An isoleucine set between two glycines, in a loop running into a pair of prolines, was the most distinctive residue of the site. It belonged to a helix-turn-helix transcriptional regulator from Arthrobacter, the target for an antibody Fv. The structures and outcomes described here all came from computational prediction, and none was measured at the bench.

Target sequence: MNENETPQKPAAVKVLTRSEVASILGIAPKTLANWHSTGIGPPAMRLHGLVRYDEADFIAWYKACKAAS

Starting Fv: VH: EVQLVESGGGLVKPGGSLKLSCAASGFTFSLYPMSWVRQTPEKRLEWVAMISYNGSKTYYPDSVKGRFTISRDNAKNTLYLQMSSLRSEDTAMYYCARFIPLLAFDYWGQGTLVTVSA VL: DIQMTQSPASQSASLGESVTITCLASQTINDKLAWYQQKPGKSPQLLIYAADQLADGVPSRFSGSGSGTKFSFKISSLQAEDFVSYYCQQYYNFPYTFGGGTKLEIK

The predicted pose of the binder on its target:
């Protein structure tokens, strides 16, 4: 259509998917799912029934982990 | 400068109750699962409770299940352990610890002593 | 429950020597093993996580190895401050469990 259209997305909040977080941490998505279900993983939320991660909270959590790759 | 400071330990008789507190500072407390770990007079370390970052899930070994309740107040940056039906084998130094699944228990407090004696 | 068998319970050694401490898990814990140091009157401090990764600020004379059920912790070129207690711990499955500890004493 037109390349000049600006994104319609709200700018206020960014969320990450399970796959995106698992990739940043260098772990299998199943590992991250197990952490979520047992409550030992990074903070998460449900959005439309799906598990999502607030980017700011995840980045703060991730900095403490000193996780590689 | 992560700090974890336990309090509320003391001498209590068998069957008694005691509530421990752990004040957290130097990190965003509400992002992390937290645990209590105890060390007996024989120097054995035992994990005794874990709570998820928002308090929605709790876990206990069989030795304390039904007698101990872990809780947290994220607005006050405080972790708690409510102990009841205390036994002599619960005598230990009780440590508050932060858990990170990639790092295990990366920070521990100084501990608070609980003595259960007739 | 996963039992952790740590050996030896005590070990004597001299400054500059190397020592190795072993932990055996009763079932596989993959690489989810940590090693802690505990000085008298102090709380445990994390030295090694994921079996072989040094925690931030830990001197390179400390090392870990192993996976599955058998794990080793080694201190090379022992310093005076190293003659304290050490514990392994699995964090693979609840309940998380610790080894019985090793007290390292100077000859």
């Amino acid at each position: 259509m037109n390349e000049n259209e600006t994104p319609q997305k709200p700018a206020a909040v960014k969320v990450l998917t399970r796959s995106e977080v698992a990739s940043i941490l260098g772990i299998a998505p199943k590992t991250l799912a197990n952490w979520h279900s047992t409550g030992i993983g990074p903070p998460a939320m449900r959005l439309h029934g799906l598990v999502r991660y607030d980017e700011a909270d995840f980045i703060a959590w991730y900095k403490a982990c000193k996780a590689a790759s | 400068e992560v700090q974890l400071v336990e309090s509320g330990g003391g001498l209590v008789k068998p069957g008694g109750s005691l509530k421990l507190s752990c004040a957290a500072s130097g990190f965003t407390f509400s992002l992390y699962p937290m645990s209590w770990v105890r060390q007996t007079p024989e120097k054995r370390l035992e994990w005794v409770a874990m709570i998820s970052y928002n308090g929605s899930k709790t876990y206990y070994p069989d030795s304390v299940k039904g007698r101990f309740t872990i809780s947290r107040d994220n607005a006050k940056n405080t972790l708690y352990l409510q102990m009841s039906s205390l036994r002599s084998e619960d005598t230990a130094m009780y440590y508050c610890a932060r858990f990170i699944p990639l790092l295990a228990f990366d920070y521990w407090g100084q501990g608070t002593l609980v003595t259960v004696s007739a | 429950d996963i039992q952790m068998t740590q050996s030896p319970a005590s070990q004597s050694a001299s400054l500059g020597e190397s020592v190795t401490i072993t932990c055996l898990a009763s079932q596989t814990i993959n690489d989810k093993l940590a090693w802690y140091q505990q000085k008298p009157g102090k709380s445990p401090q994390l030295l090694i996580y994921a079996a072989d990764q040094l925690a931030d600020g830990v001197p390179s004379r400390f090392s870990g190895s192993g996976s599955g059920t058998k794990f080793s912790f080694k201190i090379s070129s022992l310093q005076a401050e190293d003659f304290v207690s050490y514990y392994c711990q699995q964090y693979y499955n609840f309940p998380y469990t610790f080894g019985g500890g090793t007290k390292l004493e100077i000859k």

Numbering is sequential along each chain, and antibody residues are marked heavy or light. In the starting model, the target's loop residue Ile40 was surrounded by heavy Pro33, Phe99 and Pro101 and light Phe94. Heavy CDR-H1 and CDR-H3 also reached the helix carrying target Trp61, Ala64 and Cys65. Each variant was built from and compared with the parent sequence, the best design up to that point.

## Variant 1: heavy 32

With heavy Tyr32Phe, computed binding went up. Both rings lay against target Trp61 and Ala64, so removing the hydroxyl probably suited this nonpolar patch of helix. Elsewhere, light Asp56 gained contact with target Ser69, while heavy Lys57 stopped resting against target Ser37. This variant became the parent sequence.

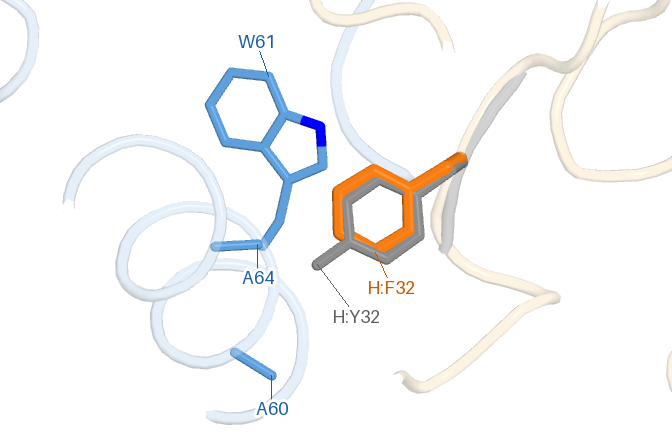
Heavy Tyr32Phe beside target Ala60, Trp61 and Ala64, with the old side chain gray, the new one orange and target residues blue. Dashes in these pictures mark polar contacts in a single prediction; only those that persist from model to model count as bonds in the text.

## Variant 2: heavy 98 and 107

Heavy Arg98Lys/Tyr107Val was predicted to bind much more weakly. Arg98 had only grazed target Ala64, and Tyr107 target Ala67 and Ala68; neither replacement kept a steady contact. Such marginal losses hardly explained the drop. Both residues sat at the base of CDR-H3, so either substitution may have unsettled that loop.

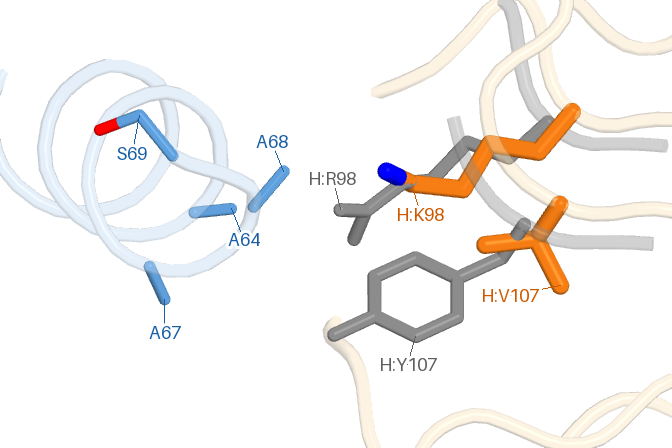
Heavy Arg98Lys/Tyr107Val with target Ala64, Ala67, Ala68 and Ser69.

## Variant 3: heavy 53 and 99

Predicted binding was weaker for heavy Tyr53Trp/Phe99Leu. The new tryptophan still met target Pro43 but lacked the tyrosine's hydrogen bond to the backbone of target Ala44. Leu99 stayed on target Ile40, though with a smaller side chain. The pose shifted, and light Asp56 lost target Ser69. The missing hydrogen bond was a plausible cause, but the substitutions were not tested separately.

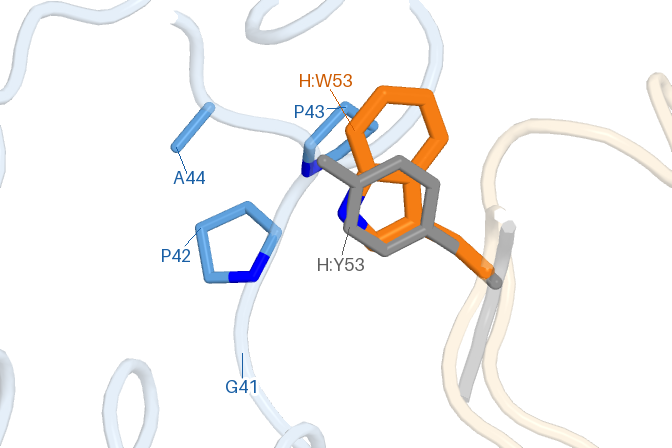
Heavy Tyr53Trp with target Gly41, Pro42, Pro43 and Ala44.

## Variant 4: heavy 100

Heavy Ile100Leu left computed binding about the same. In the parent sequence, this CDR-H3 isoleucine touched target Cys65; leucine also reached Trp61 and Ala64, and heavy Lys57 settled against target Ser37 again. Either isomer apparently suited the nonpolar surface, and the wider contact brought no advantage. Ile100 was kept.

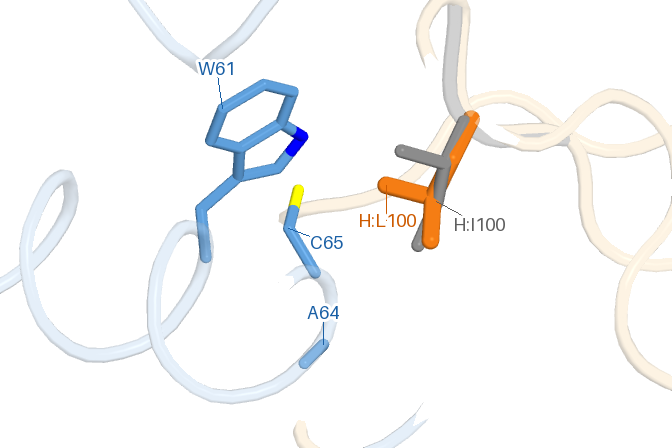
Heavy Ile100Leu with target Trp61, Ala64 and Cys65.

## Variant 5: heavy 33 and 57

For heavy Pro33Leu/Lys57Ala, computed binding fell sharply, and the complex could not be modelled reliably. Pro33 had rested on target Ile40, and Lys57 had hydrogen-bonded to the backbone of target Ser37. Alanine's side chain could not make that bond, and leucine may have crowded the target loop or altered CDR-H1. Either could have been responsible.

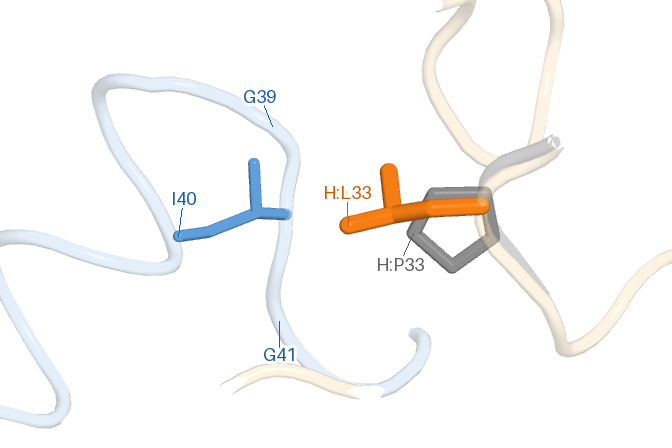
Heavy Pro33Leu, laid onto the earlier design's pose, with target Gly39, Ile40 and Gly41.

## Variant 6: heavy 32

Heavy Phe32Met made predicted binding far weaker. Methionine touched the same target residues, Trp61 and Ala64, and heavy Arg98 even gained a hydrogen bond to the Ala64 backbone, so the contacts alone offered no explanation. A flat, rigid ring probably fitted beside the tryptophan better than a flexible chain did.

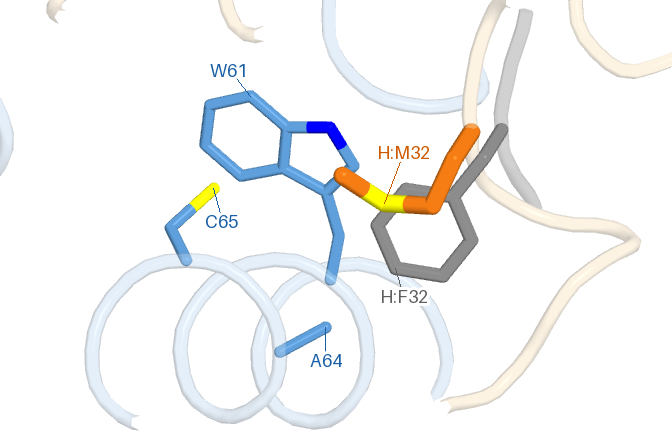
Heavy Phe32Met with target Trp61, Ala64 and Cys65.

## Variant 7: light 94

Light Phe94His sent computed binding steeply down and left the antibody's placement uncertain. From CDR-L3, the phenylalanine had supplied the light chain's share of the surface around target Ile40. Histidine kept a ring, but a smaller and more polar one, presumably a poor partner for an aliphatic side chain.

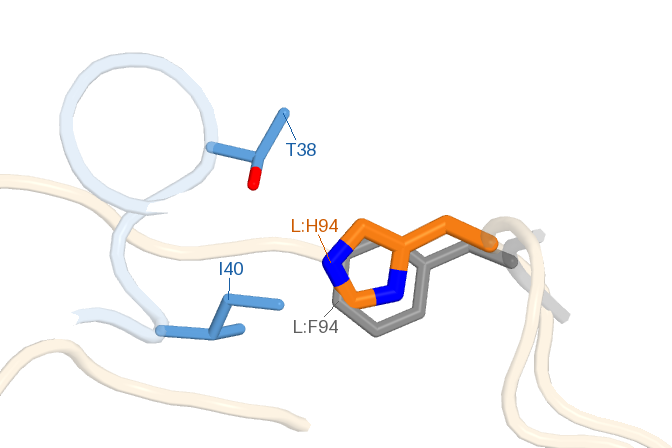
Light Phe94His with target Thr38 and Ile40.

## Variant 8: heavy 31 and 32

The heavy Leu31Tyr/Phe32Tyr variant was predicted to bind far more weakly, with no dependable binding mode. Leu31 had nestled among target Pro43, Asp57, Ala60 and Trp61, next to Phe32 on Trp61 and Ala64. Restoring Tyr32 undid the earlier improvement, but the starting Fv had docked with it. A bulky Tyr31 between loop and helix therefore seemed the likelier obstacle, alone or together with its neighbor.

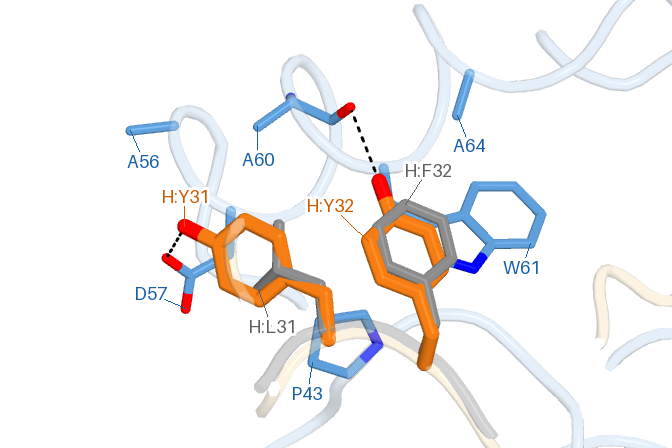
Heavy Leu31Tyr/Phe32Tyr with target Pro43, Ala56, Asp57, Ala60, Trp61 and Ala64.

## Variant 9: heavy 32 and 101

Computed binding dropped a long way with heavy Phe32Leu/Pro101Leu, and no clear docking emerged. Pro101 had bridged target Trp35, Ile40 and Trp61 at the heart of the site, while Phe32 had covered Trp61 and Ala64. The pair removed both an aromatic ring and a backbone constraint in CDR-H3, and their effects could not be separated.

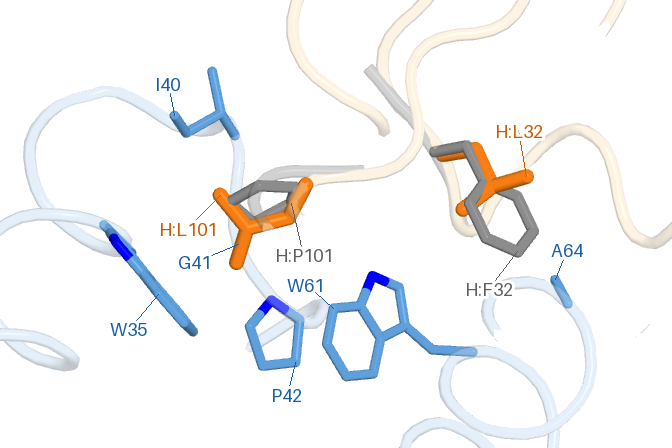
Heavy Phe32Leu/Pro101Leu with target Trp35, Ile40, Gly41, Pro42, Trp61 and Ala64.

## Variant 10: heavy 52

Heavy Ser52Trp gave much weaker predicted binding and no trustworthy model of the complex. The small CDR-H2 serine had sat against target Gly39. Glycine lets a partner come right up to the backbone, and there was probably no room for an indole at such close range.

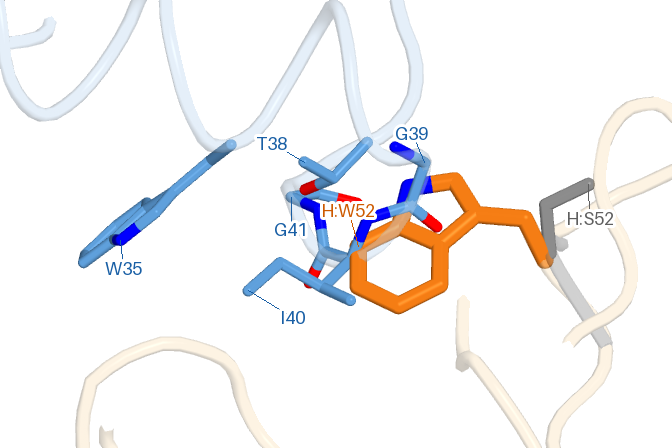
Heavy Ser52Trp, laid onto the earlier design's pose, with target Trp35, Thr38, Gly39, Ile40 and Gly41.

## Variant 11: heavy 102

Predicted binding was essentially unchanged by heavy Leu102Lys. Like leucine, lysine lay against target Trp35, and it added a hydrogen bond to the backbone of target Leu25. Its methylenes likely stood in for the leucine, while the new bond may only have offset the cost of partly burying a charge. The parent sequence kept Leu102.

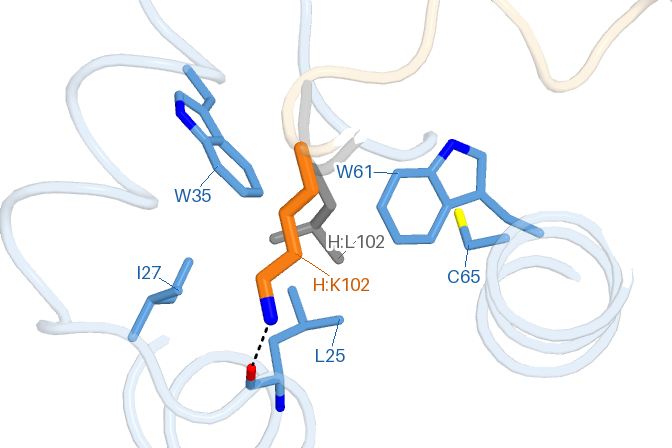
Heavy Leu102Lys with target Leu25, Ile27, Trp35, Trp61 and Cys65.

## Variant 12: heavy 33 and 102

With heavy Pro33Phe/Leu102Ile, computed binding went far down and the pose became unreliable. The original residues had contacted target Ile40 and Trp35, respectively. Position 102 had accepted lysine, which cast suspicion on the large ring replacing Pro33, although isoleucine's branch near the backbone could also have disturbed CDR-H3.

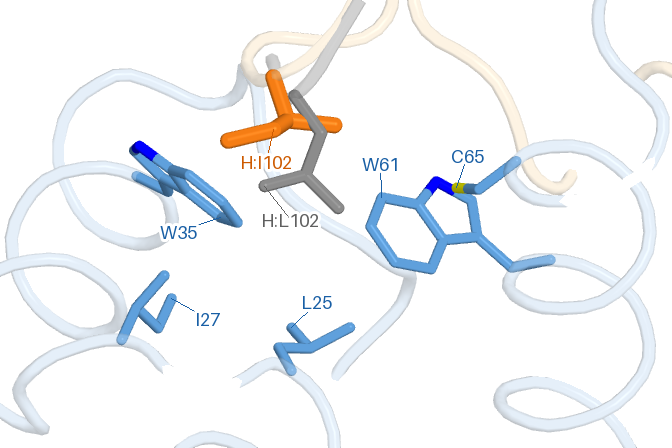
Heavy Leu102Ile, laid onto the earlier design's pose, with target Leu25, Ile27, Trp35, Trp61 and Cys65.

## Variant 13: heavy 104

Heavy Ala104Gly was predicted to bind more tightly. Neither residue made steady contact with the target, and the only change noted elsewhere was that light Asp56 left target Ser69, so contacts did not account for the gain. Glycine may have let CDR-H3 adopt a more comfortable backbone conformation. The substitution joined heavy Phe32 in the parent sequence.

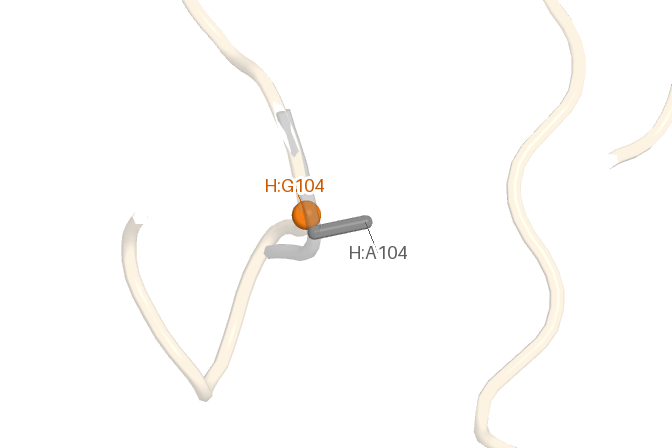
Heavy Ala104Gly, with no target residue close enough to be drawn.

## Variant 14: heavy 100 and light 56

Heavy Ile100Val/light Asp56Trp lowered computed binding. Valine kept target Cys65 but lost Ala64, which isoleucine touched in the current parent sequence. Where aspartate had no steady contact, the CDR-L2 tryptophan lay against target Ser69 and formed a backbone-to-backbone hydrogen bond with it. Light Phe94, however, lost target Ile40. Contact at the target's terminus may have been poor compensation for losses nearer the center.

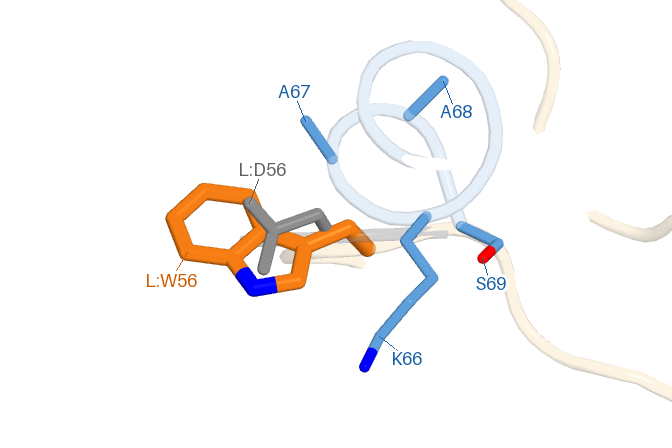
Light Asp56Trp with target Lys66, Ala67, Ala68 and Ser69.

## Variant 15: heavy 59 and light 56

Predicted binding was stronger with heavy Tyr59Ser/light Asp56Gln. Tyr59 had leaned on target Thr38 and hydrogen-bonded to its backbone, whereas serine merely brushed it. Light Gln56 gained contact with target Ala68, including a hydrogen bond between their backbones. Heavy Lys57 also reached target Gly39, and heavy Asp106 met Ala68. Removing a negative charge near the target's C-terminus may have helped, as may the room freed beside its loop. Neither substitution was isolated, and both entered the parent sequence.

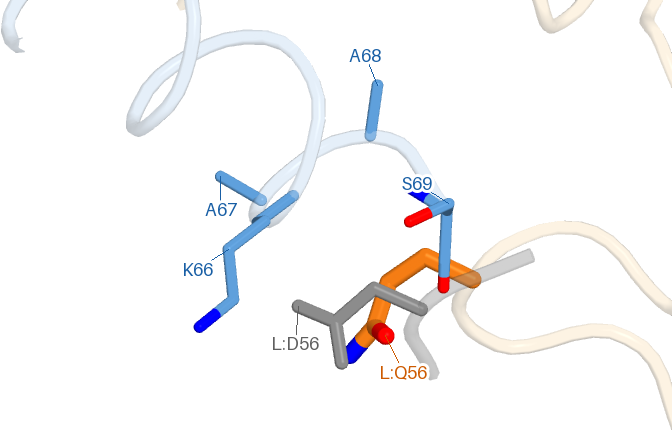
Light Asp56Gln with target Lys66, Ala67, Ala68 and Ser69.

## Variant 16: heavy 33 and 107

Heavy Pro33Ile/Tyr107Phe brought a large fall in computed binding, and the antibody could no longer be placed with confidence. Pro33 had contacted target Ile40, while Tyr107 had no steady target contact. Every replacement of Pro33 had now coincided with an unreliable pose, suggesting that its compact ring mattered, though each came with a second substitution.

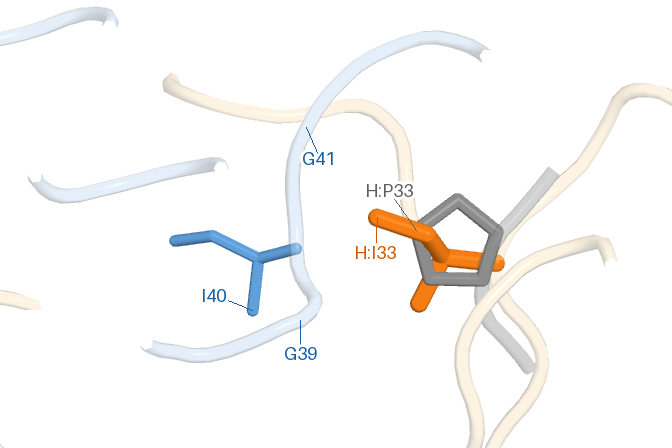
Heavy Pro33Ile, laid onto the earlier design's pose, with target Gly39, Ile40 and Gly41.

## The resulting design

Variant 15 was the best overall, carrying heavy Tyr32Phe/Tyr59Ser/Ala104Gly and light Asp56Gln. Its interface was modelled with confidence, and its predicted binding was far stronger than that of the starting Fv.

Final Fv: VH: EVQLVESGGGLVKPGGSLKLSCAASGFTFSLFPMSWVRQTPEKRLEWVAMISYNGSKTSYPDSVKGRFTISRDNAKNTLYLQMSSLRSEDTAMYYCARFIPLLGFDYWGQGTLVTVSA VL: DIQMTQSPASQSASLGESVTITCLASQTINDKLAWYQQKPGKSPQLLIYAADQLAQGVPSRFSGSGSGTKFSFKISSLQAEDFVSYYCQQYYNFPYTFGGGTKLEIK

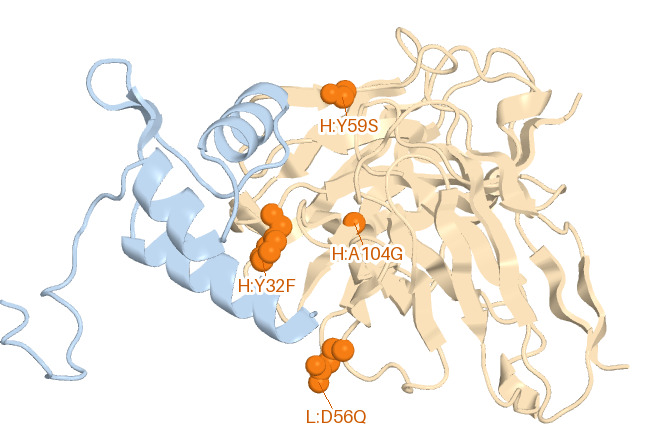
The whole final complex, with the target pale blue, the antibody pale orange and side chains differing from the start as orange spheres.

## What the target wanted

The predictions favored a close, nonpolar enclosure of target Ile40 by heavy Pro33, Phe99 and Pro101 and light Phe94, with a small residue at heavy 52 against target Gly39. Along the helix, they preferred phenylalanine at heavy 32 beside target Trp61, and isoleucine or leucine at heavy 100. Heavy Leu31 spanned loop and helix, while heavy Tyr53 and Lys57 hydrogen-bonded to the target backbone. Heavy 102 accepted leucine or lysine against target Trp35. Glycine was favored at heavy 104, as was the pairing of heavy Ser59 with light Gln56.

The clearest things to avoid, by these predictions, were tryptophan at heavy 52, methionine at heavy 32 and histidine at light 94. Paired substitutions also argued, less firmly, against replacing either proline, enlarging heavy 31, or altering heavy Tyr53, Phe99 or the base of CDR-H3. Added contacts alone did not reliably strengthen predicted binding.